A tryptophan in a loop, with a phenylalanine beside it, marked the binding site on the target, a YjbQ family protein from an Oscillospiraceae bacterium. A nearby proline and leucine extended this aromatic pair into a hydrophobic patch, and acidic side chains lined other parts of the site. The binder was a helical miniprotein of 67 residues. All structures and binding effects described here were predicted by computation, and none was measured in a laboratory.

The target sequence was: MLDRKYLRTQKQGLYEITDEVKDSVAKSGIKDGLCIVHCPHSDAGVLITSFWDPLGHEDIIDDFDRIMPSKVNYQFEGDPVKASAHSKSAIAGVSLDLIISDGELKLGSSQGIFFAEYLEGVEREYLISCIE

The starting binder sequence was: MTEKELIRRMARLMAIGHQLAEELGDTPAAEELHRRGRQAVRGYTANLEALEEGTDALEAAIRRALQ

Structure prediction before any mutation:
Amino acid sequence: MLDRKYLRTQKQGLYEITDEVKDSVAKSGIKDGLCIVHCPHSDAGVLITSFWDPLGHEDIIDDFDRIMPSKVNYQFEGDPVKASAHSKSAIAGVSLDLIISDGELKLGSSQGIFFAEYLEGVEREYLISCIE
Amino acid sequence: MTEKELIRRMARLMAIGHQLAEELGDTPAAEELHRRGRQAVRGYTANLEALEEGTDALEAAIRRALQ
């Protein structure tokens, strides 16, 4: 089953999407299987981190920018912010493989699922596929 | 309340909620704290009204867990 979700981001950041993924798992009726979350953008991503620390999410974004700076020259002929977003997407990843057990998405108690936006305010798509 | 004051209040309540949820373990009260914590995160990335709403909900959940 494929579930298409949309999210309007406003700036670089981590956007909490756990409940949407849990909803998709529940609608699937799958008791034991896989839940795949996929970001079909080359300049955004998906990741898991603690939901308890939204200021720490700022630190994660800043750390990505220290490693893959948005204010340096790239061979990409477009905006350096977009070039660095490509690198961030490639390294941090665009897919999550999550476990469904007893009809539930299995996450650690502090883990949240996040859509990672590396650019400015756009409408984004992410995909959820549950497979038994 | 200024934006900075609201963010600081949210951060303090998140720290309290996190510690309390760990102490409570796998319980309905801890699960509610998780849900309200995620709500506050959503508010933080959305707008000040949503942030305040999520922060208030988290505070209420903390108070209920401490009753």
């Amino acid at each position: 089953m494929l579930d298409r979700k949309y999210l309007r981001t406003q700036k670089q950041g981590l956007y909490e999407i756990t409940d949407e993924v849990k909803d998709s798992v529940a609608k699937s009726g799958i008791k034991d299987g896989l839940c795949i979350v996929h970001c079909p953008h080359s300049d955004a991503g998906v990741l898991i981190t603690s939901f308890w620390d939204p200021l720490g999410h700022e630190d994660i974004i800043d750390d990505f920018d220290r490693i893959m700076p948005s204010k340096v020259n790239y061979q990409f002929e477009g905006d350096p912010v977009k070039a660095s977003a490509h690198s961030k997407s490639a390294i941090a990843g665009v897919s999550l493989d999550l476990i469904i057990s007893d009809g539930e998405l299995k996450l650690g108690s502090s883990q949240g699922i996040f859509f990672a936006e590396y650019l400015e305010g756009v409408e984004r798509e992410y995909l959820i596929s549950c497979i038994e | 309340m200024t934006e900075k004051e609201l963010i600081r209040r949210m951060a303090r309540l998140m720290a309290i909620g996190h510690q309390l949820a760990e102490e409570l373990g796998d319980t309905p009260a801890a699960e509610e704290l998780h849900r309200r914590g995620r709500q506050a995160v959503r508010g933080y990335t959305a707008n000040l009204e949503a942030l305040e709403e999520g922060t208030d909900a988290l505070e209420a959940a903390i108070r209920r867990a401490l009753q």

In the starting model, binder helix 1 covered target W52, P54 and L55 with I7, M10, M14, H18 and A21. Helix 2 laid H34, V41 and Y44 against the hydrophobic patch, while its R38 and R42 formed salt bridges with target E16, D19 and E20. Each mutant was made from, and compared with, the best design so far, called the working design.

The substitution G37->A in helix 2 was favored by the calculation. Glycine had only grazed target F51 and W52, whereas alanine rested against both rings. The added methyl group probably filled a small gap, and alanine also suits a helix better than glycine does. A37 entered the working design.

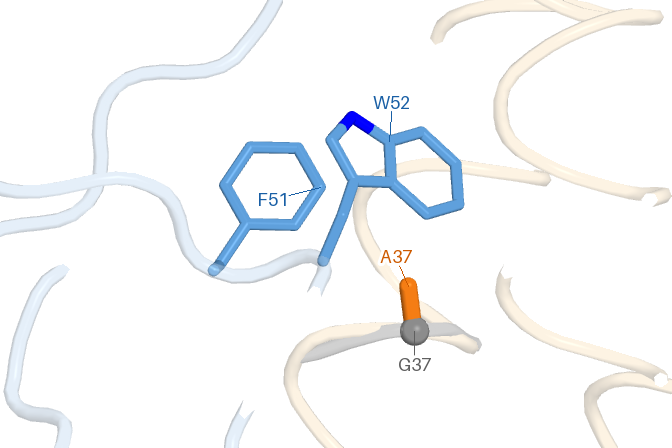
Binder G37->A is shown beside target F51 and W52, with the old residue in gray, the new side chain in orange and target residues in blue. The close-ups each come from a single predicted structure, whose polar contacts are dashed; some don't hold up in repeat predictions, and the text doesn't count them.

M14->E/R42->Q/Y44->L was expected to reduce affinity sharply. The mutant could not be placed reliably on the target, so only the old contacts offered clues. Binder M14 had lain against target W52 and P54, a poor setting for a carboxylate. Binder R42 had paired with target E16 and E20, and binder Y44 had hydrogen-bonded to target E58. Glutamine lacks the charge and leucine the hydroxyl, so any of the substitutions could have contributed. None was kept.

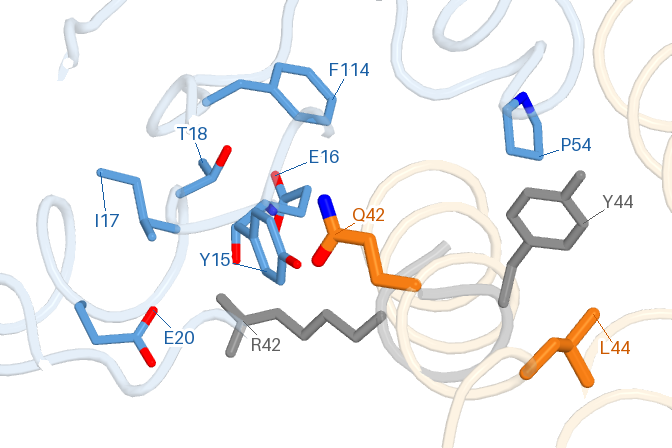
R42->Q and Y44->L are shown with the mutant laid onto the earlier design's pose, near target Y15, E16, I17, T18, E20, P54 and F114.

With R8->E/H34->K, the modelled interaction became stronger. Binder position 8 made no consistent contact before or after, and K34 lay against target F51, W52 and S109 just as histidine had. Lysine's flexible methylene chain may have fitted the rings better, but the contacts did not show which substitution mattered. Both were carried forward.

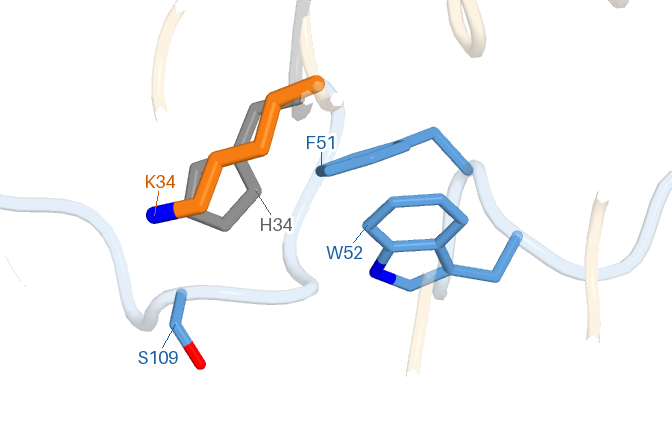
H34->K is shown with target F51, W52 and S109.

The calculation strongly disfavored R38->G/R42->L/Y44->L, and it gave no dependable bound arrangement. Binder R38 had stretched across target E16, T18 and F51, forming salt bridges with E16 and D19. Removing it together with R42 stripped away the charges facing this acidic patch, while L44 could not hydrogen-bond to target E58. Glycine may also have loosened helix 2. The working design stood.

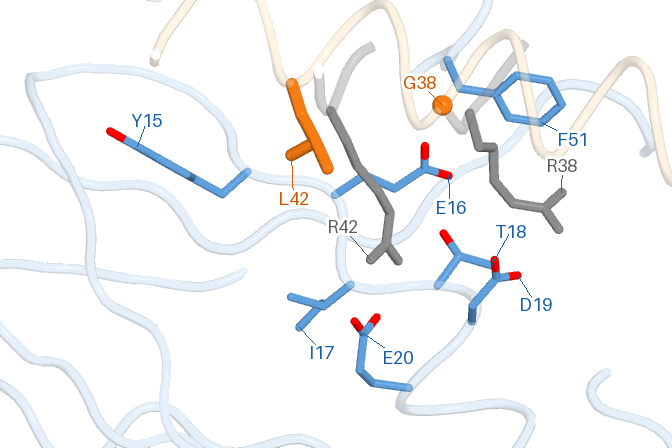
R38->G and R42->L are shown with target Y15, E16, I17, T18, D19, E20 and F51.

M14->V/G17->I/A37->F was expected to hurt binding greatly. Binder V14 scarcely reached target W52 and P54, although I17 now pressed on W52 and F37 met both target rings. Elsewhere, hydrogen bonds rearranged, binder K34 lost target S109, and binder R38 no longer lay against target E16. These shifts suggested that extra bulk around the tryptophan had displaced its neighbors, and the mutant was set aside.

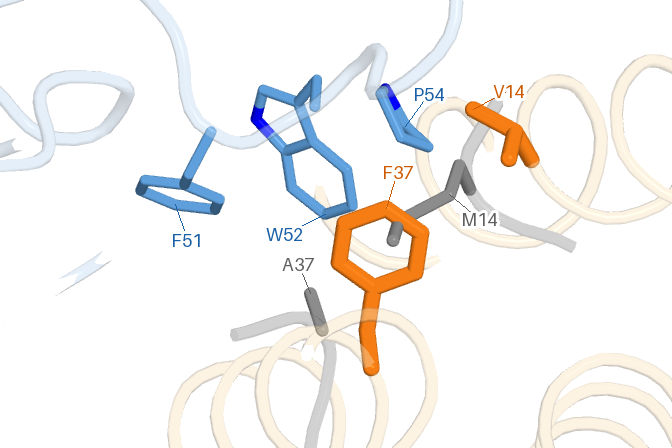
A37->F and M14->V are shown with target F51, W52 and P54.

A29->E left the modelled interaction essentially unchanged. Neither side chain at this helix 2 position engaged the target consistently, and the substitution was not adopted.

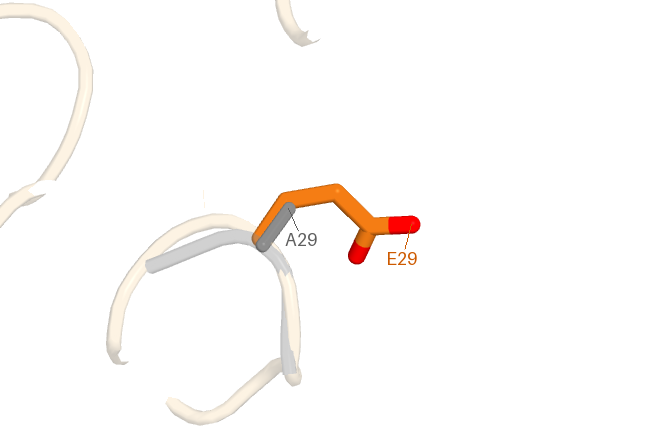
A29->E is shown, with no target residue near enough to draw.

The modelled interaction became much weaker with V41->Y/R42->H/Y44->V. Binder Y41 reached target L14, H57 and F114, hydrogen-bonding to H57 and the L14 backbone. However, H42 gave up the salt bridges to target E16 and E20, and V44 exchanged tyrosine's contacts with target P54, L55 and E58 for a backbone hydrogen bond to target K11. Binder A37 also lost target F51. The new contacts apparently did not repay these losses, and the mutant was dropped.

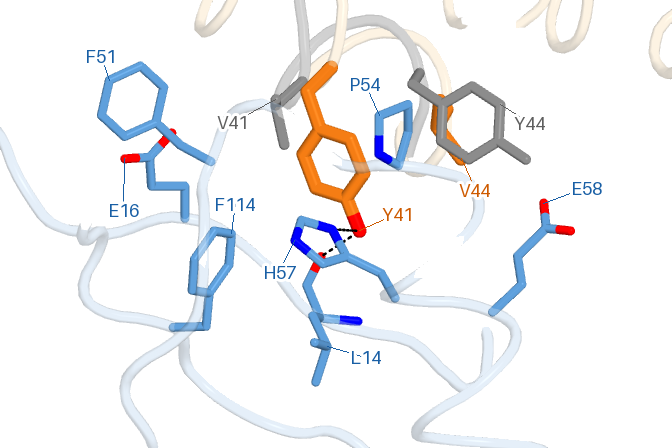
V41->Y and Y44->V are shown with target L14, E16, F51, P54, H57, E58 and F114.

A57->E in helix 3 was expected neither to help nor to hurt. The position had no lasting contact with the target. A hydrogen bond appeared between binder Q39 and target D19 without evident benefit, and the working design kept its alanine.

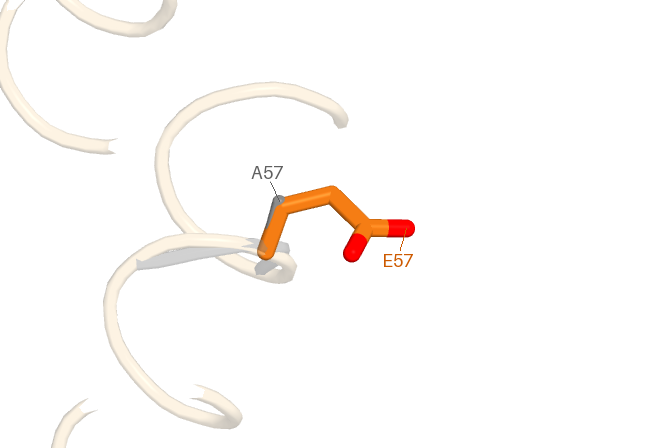
A57->E is shown, with no target residue within drawing range.

A11->V/A29->E/A30->S/T55->L was expected to enhance affinity. Binder V11, like alanine, only brushed target L55, and the other substituted positions stayed out of the interface. Binder M10 gained contact with target L55 and binder Q39 bonded to target D19, while binder V41 lost target P54. A subtle adjustment of the helices was plausible, but the contacts gave no clear explanation. This mutant became the working design.

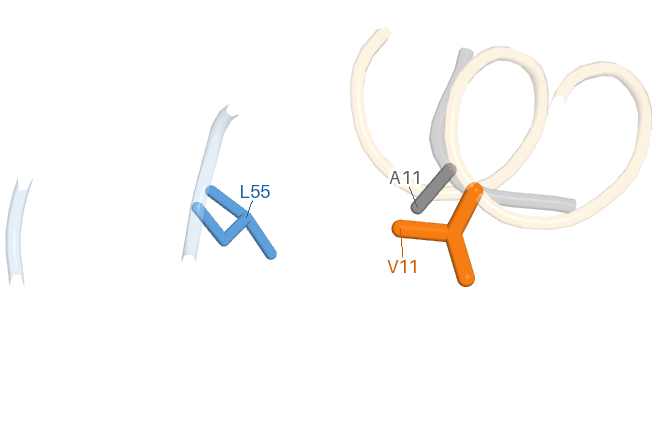
A11->V is shown beside target L55.

H18->Y/K34->R/V41->Q/R42->K was disfavored by the calculation. Binder Y18 stayed against target W52 but lacked histidine's hydrogen bond to target S110. Binder R34 added a bond to the target S109 backbone, and Q41 added one to target E16. Binder K42 paired with target D19, giving up arginine's salt bridges to E16 and E20 and its bond to the E16 backbone. Even charge-preserving substitutions thus came with a different polar network, and none of the set was kept.

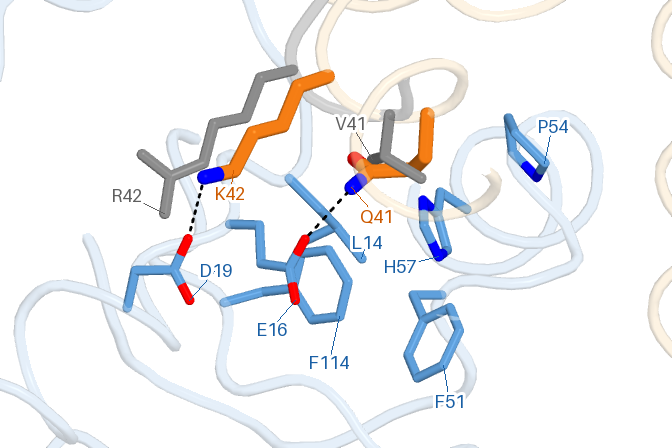
V41->Q and R42->K are shown with target L14, E16, D19, F51, P54, H57 and F114.

Q19->R/V41->N was expected to reduce affinity. Binder position 19 remained outside the interface, while N41 hydrogen-bonded to the backbone of target F51 and touched target E16, P54 and F114. Binder R38 and R42 both lost their salt bridges to target E16, and Q39 lost its bond to target D19. Those losses may have outweighed the gain, though neither substitution could be blamed alone. The working design was unchanged.

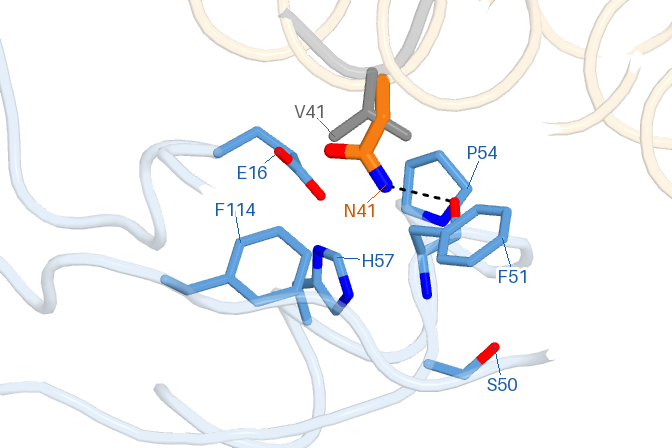
V41->N is shown with target E16, S50, F51, P54, H57 and F114.

V41->N/Y44->K/G54->A was expected to help binding. Here binder N41 hydrogen-bonded to both target E16 and the target F51 backbone. Binder K44 stayed against target P54 and replaced tyrosine's hydrogen bond to target E58 with a salt bridge, although binder positions 7, 10 and 44 all lost contact with target L55. Binder A54, away from the target, may have steadied helix 3. Asparagine had now appeared in both a disfavored and a favored mutant, so the accompanying substitutions evidently mattered. All three were carried forward.

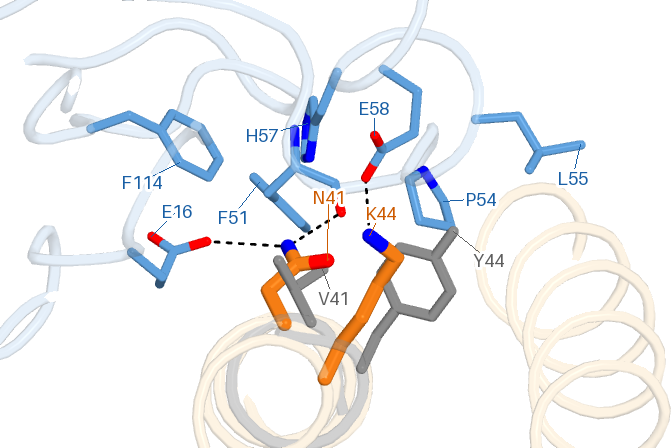
V41->N and Y44->K are shown with target E16, F51, P54, L55, H57, E58 and F114.

With M10->A/Q19->M/A37->G/L48->D, the modelled interaction weakened. Binder A10 no longer reached target P54, and G37 only skimmed target F51 and W52, undoing the earlier gain from alanine. Binder positions 19 and 48 had no regular target partner. Thinner hydrophobic coverage was the likely cost, and the mutant was discarded.

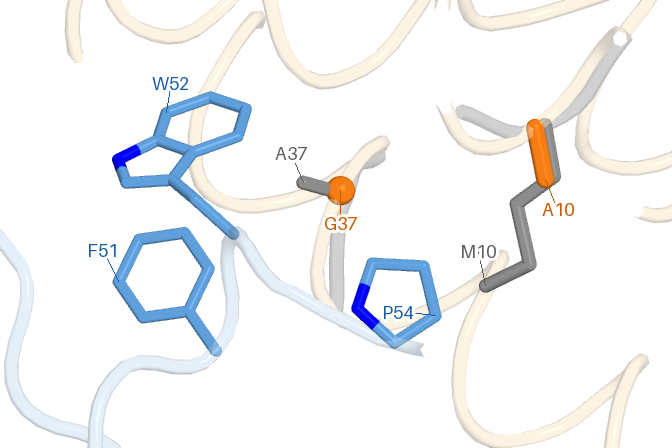
A37->G and M10->A are shown with target F51, W52 and P54.

The calculation was indifferent to L33->M. Both side chains at this helix 2 position made only glancing contact with target W52, and leucine was retained.

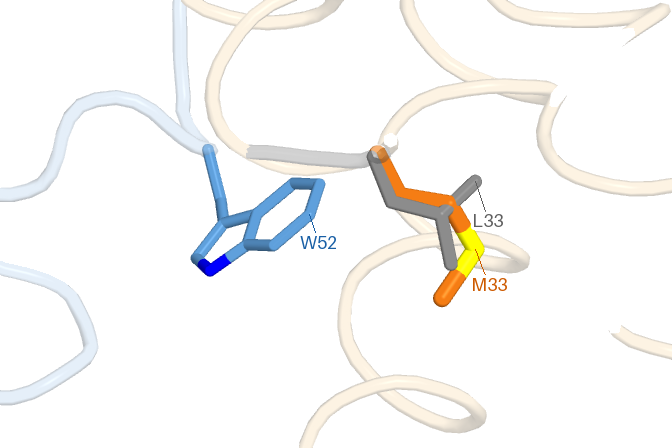
L33->M is shown beside target W52.

G17->T/R38->F/N41->Q/A46->Q was heavily disfavored by the calculation, and its placement on the target was uncertain. Phenylalanine could not reproduce the salt bridge from binder R38 to target D19, and the longer Q41 may have missed asparagine's hydrogen-bond geometry. The other substitutions added bulk where binder G17 had approached target W52 and where the A46 backbone had bonded to target Q10. None was adopted.

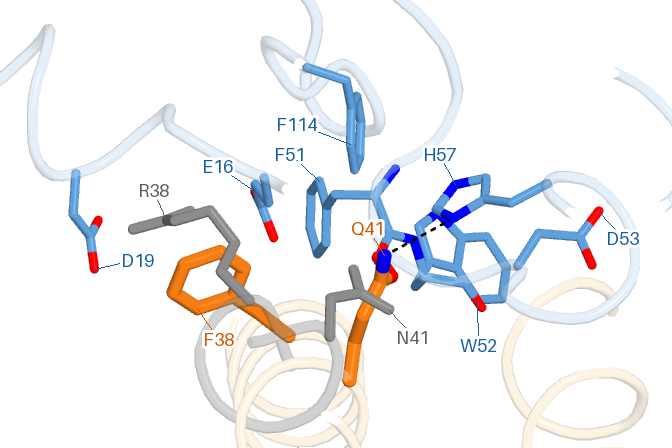
R38->F and N41->Q are shown with target E16, D19, F51, W52, D53, H57 and F114.

M14->R/K34->S/R42->S/A46->V was expected to reduce affinity severely. No trustworthy complex emerged, but the old contacts suggested reasons. Arginine put a charge where binder M14 had covered target W52 and P54. Serine was probably too short to replace K34 against the target rings, and it lacked the charge of R42 that had paired with target E20. Binder A46 had bonded through its backbone, leaving valine's role unclear. The working design again stood.

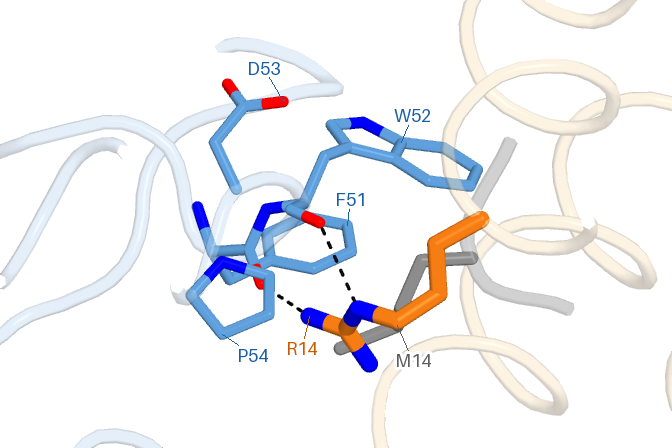
M14->R is shown with target F51, W52, D53 and P54.

K44->Y/T45->I was expected to hurt binding. Contacts from binder positions 7, 10 and 44 to target L55 returned, and I45 touched target G13 as well as Y15. However, the salt bridge to target E58 reverted to a hydrogen bond, and binder R38 and R42 lay less closely against target D19 and E16, respectively. The added hydrophobic contact apparently did not compensate, and the mutant was not kept.

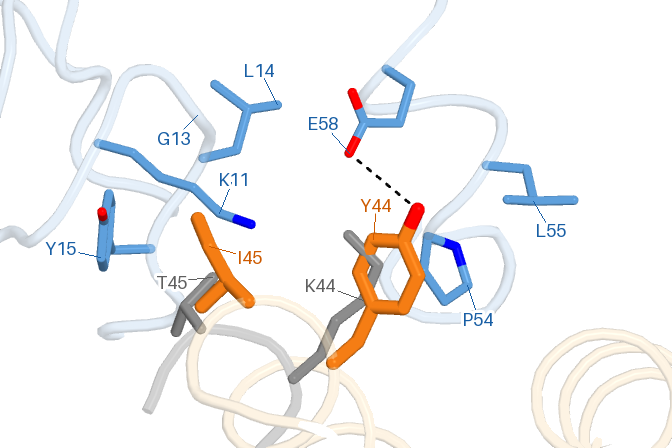
T45->I and K44->Y are shown with target K11, G13, L14, Y15, P54, L55 and E58.

The best design overall therefore carried R8->E/A11->V/A29->E/A30->S/H34->K/G37->A/V41->N/Y44->K/G54->A/T55->L. The calculation strongly favored it over the starting binder and predicted its interface with confidence.

Its sequence was: MTEKELIERMVRLMAIGHQLAEELGDTPESEELKRRARQANRGKTANLEALEEALDALEAAIRRALQ

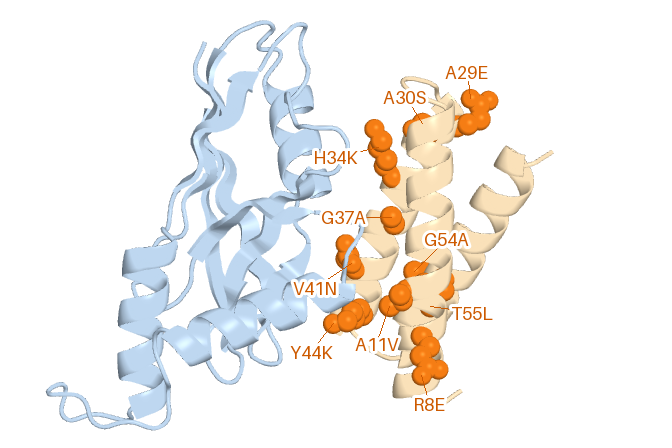
The whole final complex is shown with the target in pale blue, the binder in pale orange and the side chains that differ from the start as orange spheres.

Taken together, the predictions favored a binder that fitted closely around target F51, W52 and P54. Methionines at binder positions 10 and 14 supplied flexible nonpolar surface, H18 and A21 flanked the tryptophan, and K34 lay along both rings. Alanine at 37 was the only improvement isolated by a single substitution. Mutants with more bulk at 17 or 37, or with a charged or shorter side chain at 14, fared much worse, although each carried other substitutions too.

Along the target's acidic surface, the predictions favored positive charges and well-placed hydrogen bonds from helix 2: R38 facing target D19, R42 facing target E16 and E20, and, in combination, N41 bonding to target E16 and the F51 backbone with K44 facing target E58. Every mutant that replaced either arginine was disfavored, again alongside other substitutions. The changes to avoid, by these predictions, were crowding the aromatic pair, uncovering it, and trading the salt bridges for additional contact elsewhere.